A tyrosine lies exposed on a strand of the target, a MoaD/ThiS family protein from Actinomycetota. It shares the site with a run of prolines, several charged side chains and a largely nonpolar tail.

The target sequence is: MATVRIPPPLRSETAGEPEIAASGETVRGVLGDVAARFPALGRQVMSEGEVARFVNVYVGGEDIRTLSGLDTPVEEGTTIILLPAVAGGLD

The starting binder, an 89-residue minibinder, is: MSIKELLEEKGFTNYILSIQFALDEDGWLKVINALDENGNLETLAQEKVKKTMKELIKDALDLAKELGIDPKNIKIEKDDDYIEIEIRR

The predicted pose of the binder on its target:
Amino acid sequence: MATVRIPPPLRSETAGEPEIAASGETVRGVLGDVAARFPALGRQVMSEGEVARFVNVYVGGEDIRTLSGLDTPVEEGTTIILLPAVAGGLD
Amino acid sequence: MSIKELLEEKGFTNYILSIQFALDEDGWLKVINALDENGNLETLAQEKVKKTMKELIKDALDLAKELGIDPKNIKIEKDDDYIEIEIRR
Repeated sequence: MATVRIPPPLRSETAGEPEIAASGETVRGVLGDVAARFPALGRQVMSEGEVARFVNVYVGGEDIRTLSGLDTPVEEGTTIILLPAVAGGLD
Repeated sequence: MSIKELLEEKGFTNYILSIQFALDEDGWLKVINALDENGNLETLAQEKVKKTMKELIKDALDLAKELGIDPKNIKIEKDDDYIEIEIRR
């Protein structure tokens, strides 16, 4: 299983949970598992089958955009970090 | 190239600078984003760092000083596993 770290700005969508254990062989699978359990979080992180523009996803400290994107492999014990970008803060 | 030099090179004059630290397996993930008033978003730094929370906050405050930011335009939010410093110019 992977651990999905939920930073404080997103925790209202996970009932305050700072970490979500999720299963999947890729980032896509893991985020799909999270989204199935926390639909509101899924809507913030995913847009039309892609990662939302104002959310960054990190695997092992690397932005998945520099890896294989949503198809980036996820191994047992991998930590995935979701970080909202600043873009929403200028509304 | 320093964060100050990157902001100048990319033409940022009025901006929000977001410095995020998220606890990871081997230390902290450091991400710095700059957003200008036109909605242009740039990631200026993305790296792993092995420092204490106090050192991370000090580094961010030192950057704000280098940029000449009034302390009242600095916001810090922190938790056991997450730190965000927001700097407004």

Every structure and every change in binding here is computed, not measured. Each mutant is compared with the reference, the best design so far.

Does I16V make this a weaker binder? Not weaker, just about equivalent in prediction. Binder Ile16, on the first strand, rests against Leu90 in the target's tail, while the shorter valine makes no lasting contact. That contact seems dispensable, and the reference stays.

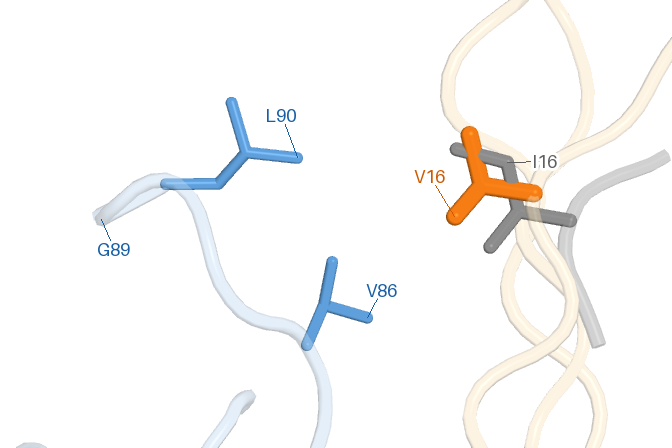
I16V near target Val86 and Leu90, with the old side chain gray, the new one orange and target residues blue. In every panel, a dashed line is a polar contact in that particular model; the text goes by what most predictions agree on, which may be fewer bonds.

How would you characterise the outcome of A22R? Predicted binding is impaired. Binder Ala22, on the first strand, only grazes target Ile81 and Leu83, and with arginine no reliable pose emerges. A long, charged side chain probably fits poorly against this nonpolar patch.

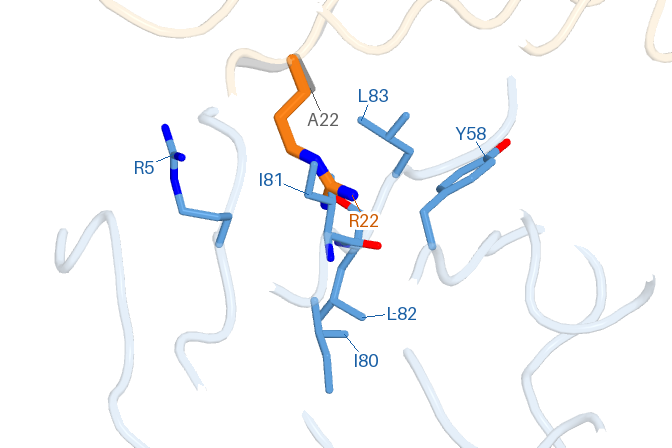
A22R laid onto the reference pose, near target Ile81 and Leu83.

What happens to affinity when S18A/D24S is introduced? Predicted affinity holds about steady, so neither first-strand substitution is kept. Binder residue 18 brushes target Val86 either way. Ser24 gives up the aspartate's contact with target Ile81, perhaps offset by new polar links from binder Gln46 and Lys48 to the target loop spanning Gly60 to Asp63.

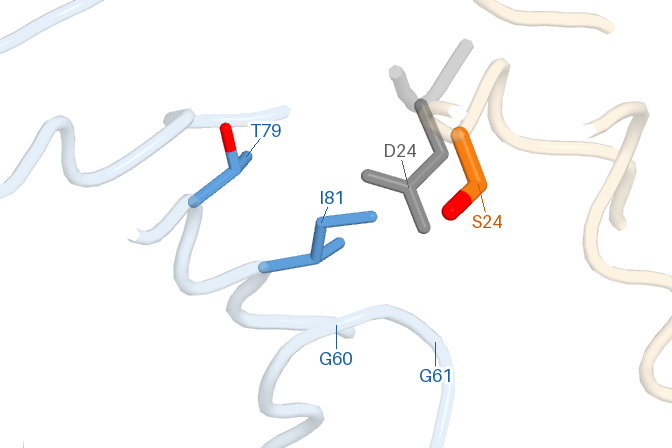
D24S near target Gly60, Gly61 and Ile81.

Would the I16V/L29S/Q46V/Y82I mutant lose its grip? Yes, its modelled grip loosens greatly, leaving no dependable pose. In the reference, binder Leu29 and Gln46 meet the exposed target tyrosine, Tyr58, binder Tyr82 covers target Pro7 to Pro9 and Leu83, and binder Ile16 touches the tail. Shrinking them together plausibly removes too much packing, though no single substitution can be blamed.

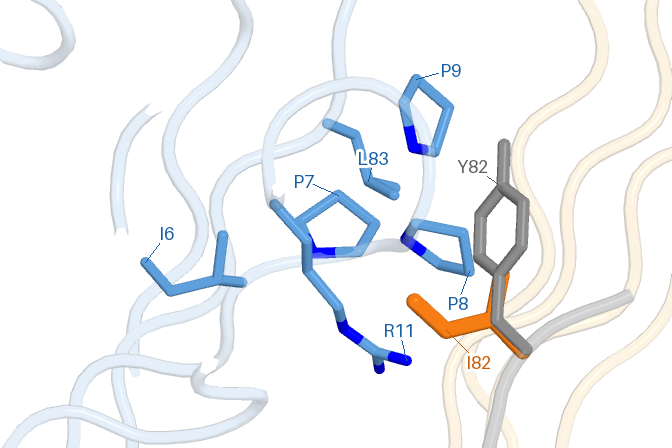
Y82I laid onto the reference pose, near target Pro7, Pro8, Pro9 and Leu83.

Is the binder weaker with E25D/D81E? No, it is predicted to be roughly equivalent, and the reference stands. Both positions lie in binder loops. Asp25 loses a hydrogen bond to target Thr79, while Glu81 loses salt bridges to target Arg5 and Arg11 and nears the like-charged target Glu19. The contacts do not explain why this costs so little.

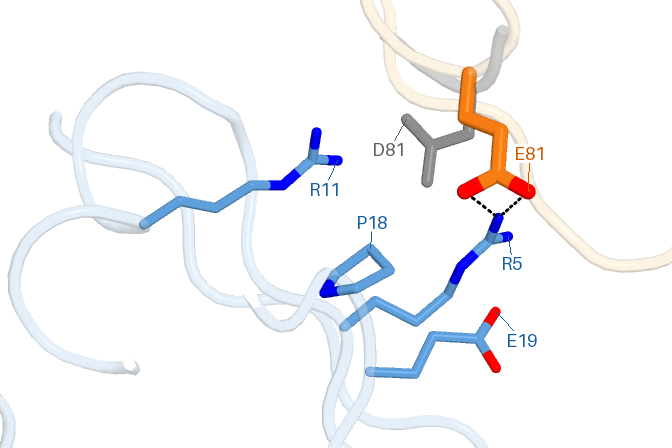
D81E near target Arg5, Arg11 and Glu19.

How does binding fare with L23F/Y82D? It is predicted to suffer, and the pose becomes uncertain. Binder Leu23 normally hydrogen-bonds to target Arg5 through its backbone, which phenylalanine could in principle also do. Replacing binder Tyr82 with a small acid beside the target's prolines is the likelier cause, though it is not tested alone.

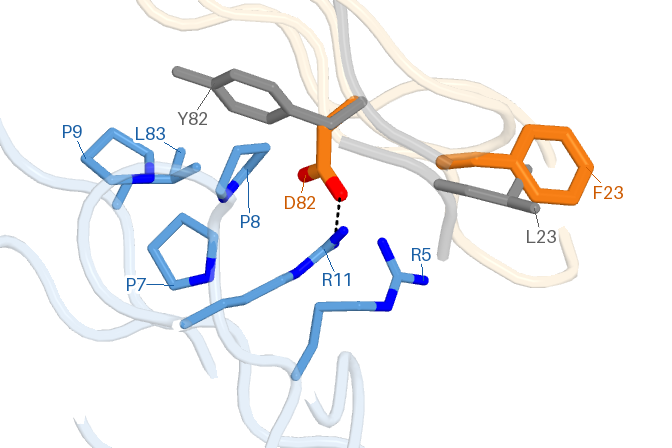
L23F/Y82D near target Arg5, Pro7, Pro8 and Pro9.

Where does affinity go with E84L? Predicted affinity rises, and this mutant becomes the reference. On the fifth strand, binder Glu84 hardly reaches target Pro9, whereas leucine settles against target Ala87. A medium-sized nonpolar side chain apparently suits these surroundings better than a charge. Elsewhere, binder Gln46 gains a hydrogen bond to target Asp63, and binder Asp81 loses its salt bridge to target Arg11.

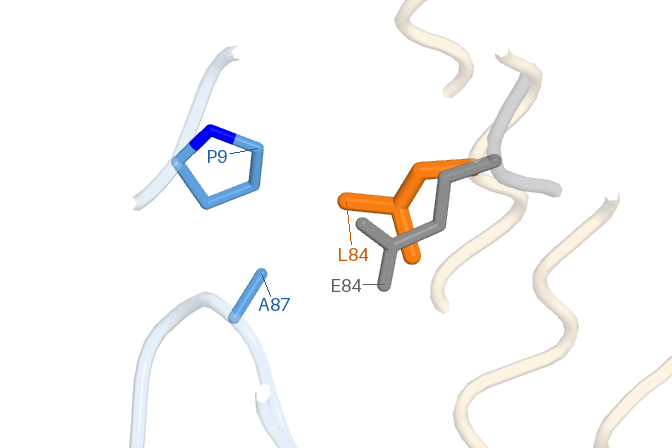
E84L near target Pro9 and Ala87.

Would Q20N/D24Y loosen the binder's hold? No, the predicted hold tightens, and both first-strand substitutions join the reference. Binder Asn20 keeps the hydrogen bond to the backbone of target Pro84 and adds packing against target Leu83. Where binder Asp24 bonds to the backbone of target Gly61, Tyr24 bonds to that of Gly60 and lies over both glycines and Ile81. Glycines leave backbone open to a flat ring, which may help, but either substitution could supply the gain.

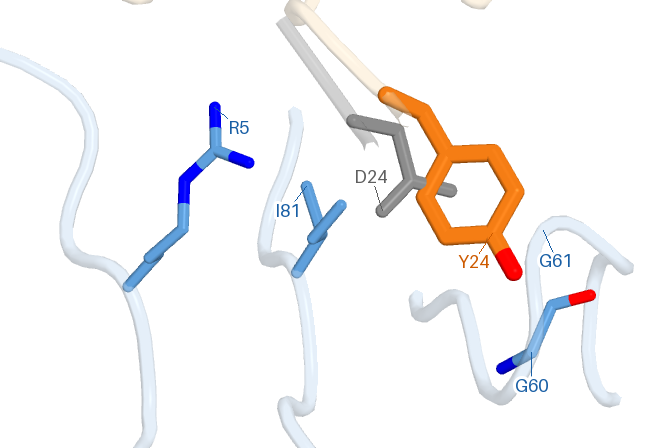
D24Y near target Gly60, Gly61 and Ile81.

Might I16R/N20Y/K48P/R88Y make a weaker binder? Yes, a far weaker one, by prediction. Binder Arg16 shifts from target Leu90 to Val86, binder Tyr20 adds contacts along the tail, and binder residue 88 stays out of steady contact. Pro48, however, forfeits the lysine's salt bridge to target Glu62. Proline may also distort the binder's third strand, although its effect is not isolated.

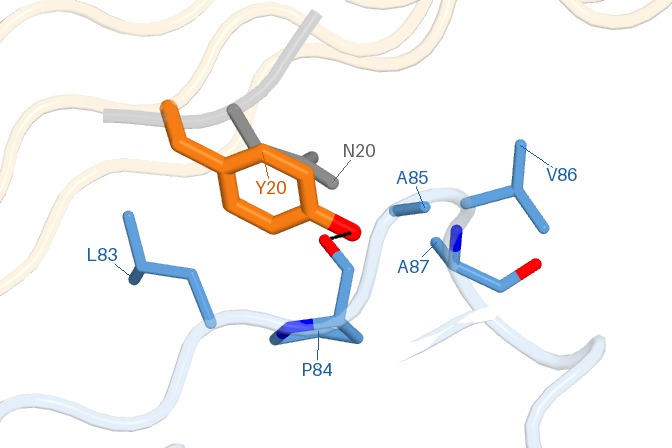
N20Y near target Leu83, Pro84 and Ala87.

What is the binding outcome of S18A/L23I/Y24D/Q46K? Computed binding is severely impaired, and the pose shifts. Binder Ala18 loses a hydrogen bond to target Ala87, while Ile23 retains the backbone bond to target Arg5. Binder Asp24 abandons the target's glycines, and Lys46 trades hydrogen bonds with target Tyr58 and Asp63 for a salt bridge to Glu62. Losing the ring at binder position 24 is one plausible cause among several.

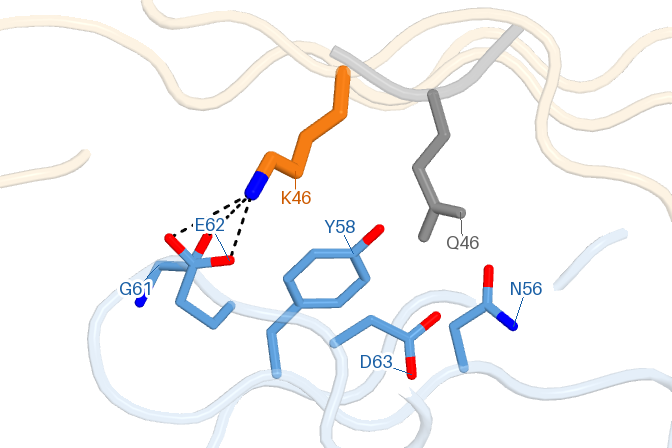
Q46K near target Tyr58, Glu62 and Asp63.

What does K48H/L84S do to affinity? Predicted affinity falls. Binder His48 keeps neither the lysine's packing against target Gly61 nor its salt bridge to Glu62. Binder Leu84, which in the reference nestles against target Pro8, Pro9 and Pro84, becomes a serine that just skims Pro9. Either loss could account for the decline.

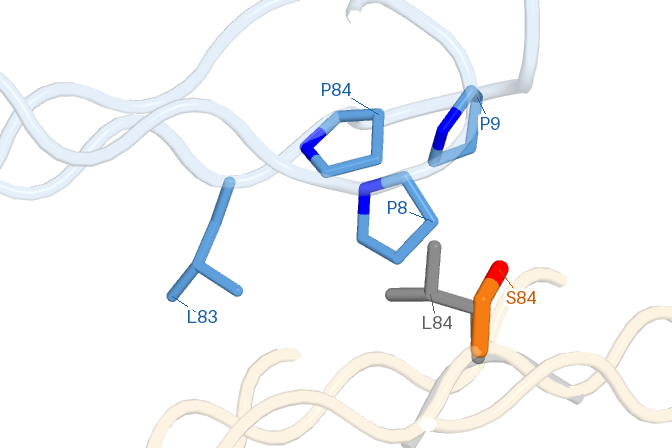
L84S near target Pro8, Pro9 and Pro84.

If D79E were made, would the grip slacken? Yes, it is expected to. On the fourth strand, binder Asp79 forms a salt bridge with target Arg11, but the longer glutamate leans on target Pro8 instead. Binder Asp81 picks up bridges to target Arg5 and Arg11 without rescuing the mutant, suggesting that the placement of the charge matters.

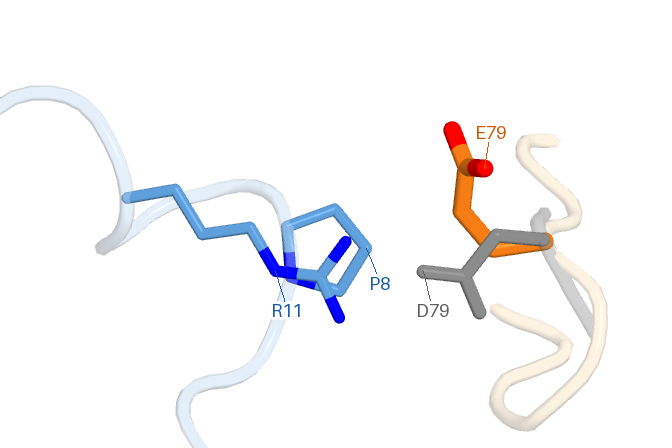
D79E near target Pro8 and Arg11.

Does L84Y weaken the binder? Yes, it is predicted to be weaker. Binder Tyr84 keeps contact with target Pro9 and Pro84 and hydrogen-bonds to the backbone of Ala87, but leaves Pro8. Binder Ala22, Asn33 and Gln46 also lose contacts, so the larger ring may unsettle the wider fit.

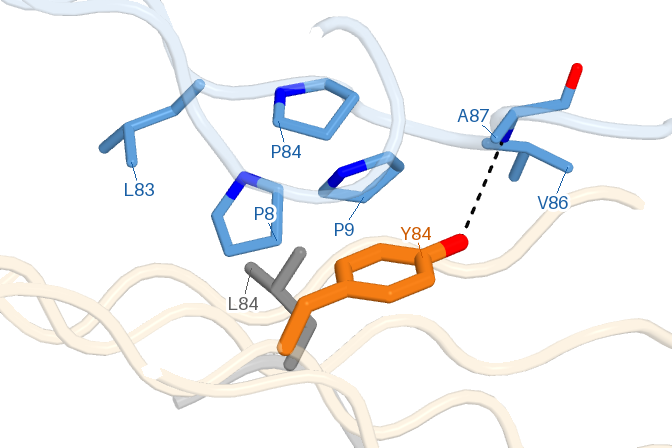
L84Y near target Pro8, Pro9, Pro84 and Ala87.

How would you describe binding after S18A/N33Q/Q46R/R88Q? Predicted binding improves, and this mutant becomes the reference. On the third strand, binder Arg46 replaces hydrogen bonds to target Tyr58 and Asp63 with a salt bridge to Asp63. On the second, binder Gln33 hydrogen-bonds to target Asn56 instead of the Ala85 backbone. Binder Ala18 swaps a bond to target Ala87 for packing against Val86, and binder Gln88 has no steady partner. The new charge pair is an appealing explanation, but the credit cannot be divided.

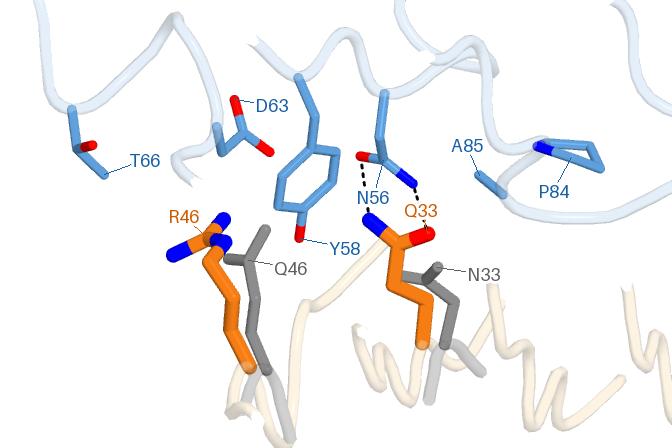
N33Q/Q46R near target Asn56, Asp63 and Ala85.

How does affinity respond to A18D/L29M? Predicted affinity falls sharply. Binder Asp18 still touches target Val86, now setting a charge against a nonpolar side chain. On the second strand, Met29 keeps the leucine's contacts with target Tyr58 and Gly61 and adds Ile81, while binder Asn20 and Tyr24 lose hydrogen bonds to target Ala85 and Gly61, respectively. Misplaced charge or crowding could be responsible.

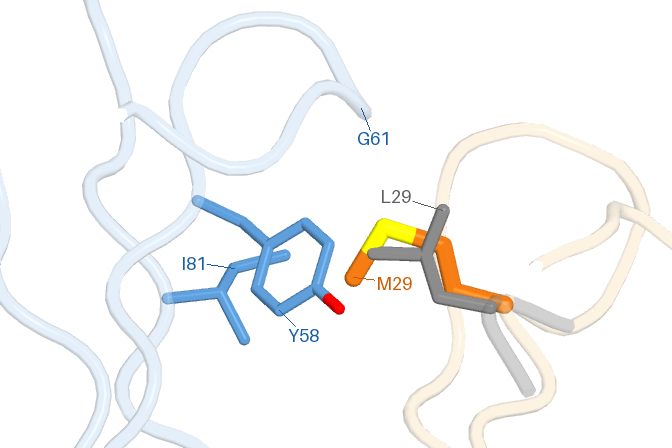
L29M near target Tyr58, Gly61 and Ile81.

Would the L29M/L41I mutant lose grip on the target? Yes, its modelled grip loosens greatly. Binder Ile41, on the third strand, keeps contact with target Phe54 and adds Arg53. Binder Met29 again reaches target Ile81, Tyr24 again loses its bond to target Gly61, and binder Val31 leaves target Tyr58. The repetition casts suspicion on methionine, though it is never tested alone.

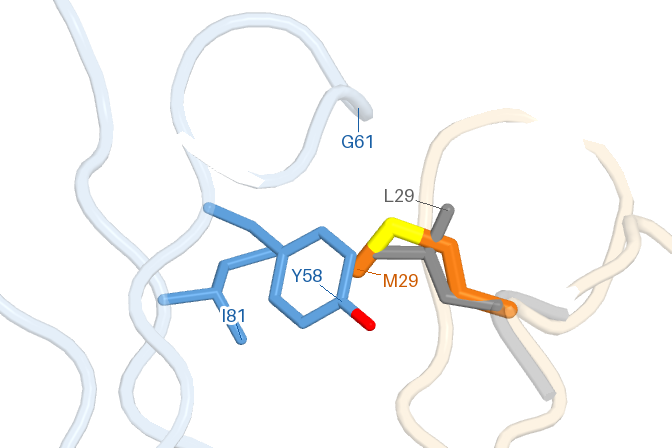
L29M beside target Tyr58, Gly61 and Ile81.

The best design overall carries S18A/Q20N/D24Y/N33Q/Q46R/E84L/R88Q. It is predicted to bind far better than the start, with a confidently modelled interface.

Its sequence is: MSIKELLEEKGFTNYILAINFALYEDGWLKVIQALDENGNLETLAREKVKKTMKELIKDALDLAKELGIDPKNIKIEKDDDYILIEIQR

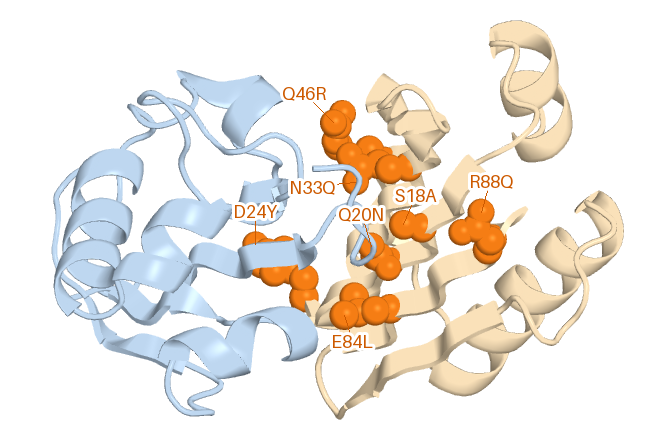
The whole final complex, with the target pale blue, the binder pale orange and side chains that differ from the start as orange spheres.

The predictions favor a binder that covers the target's prolines with Tyr82 and a medium-sized nonpolar Leu84, and meets target Tyr58 and Leu83 with Leu29, Val31 and a small Ala22. Along the target's glycine-containing acidic loop, they favor binder Tyr24 with positive Arg46 and Lys48. Binder Asn20 and Gln33 supply hydrogen bonds, the Leu23 backbone holds target Arg5, and a short acid at binder position 79 pairs with target Arg11. Many of these preferences rest on grouped substitutions or on contacts alone.

In the binder, the predictions argue against arginine at 22, glutamate at 79 and tyrosine at 84. Less directly, they discourage aspartate at 18, methionine at 29, and giving up Tyr24, Lys48 or Tyr82.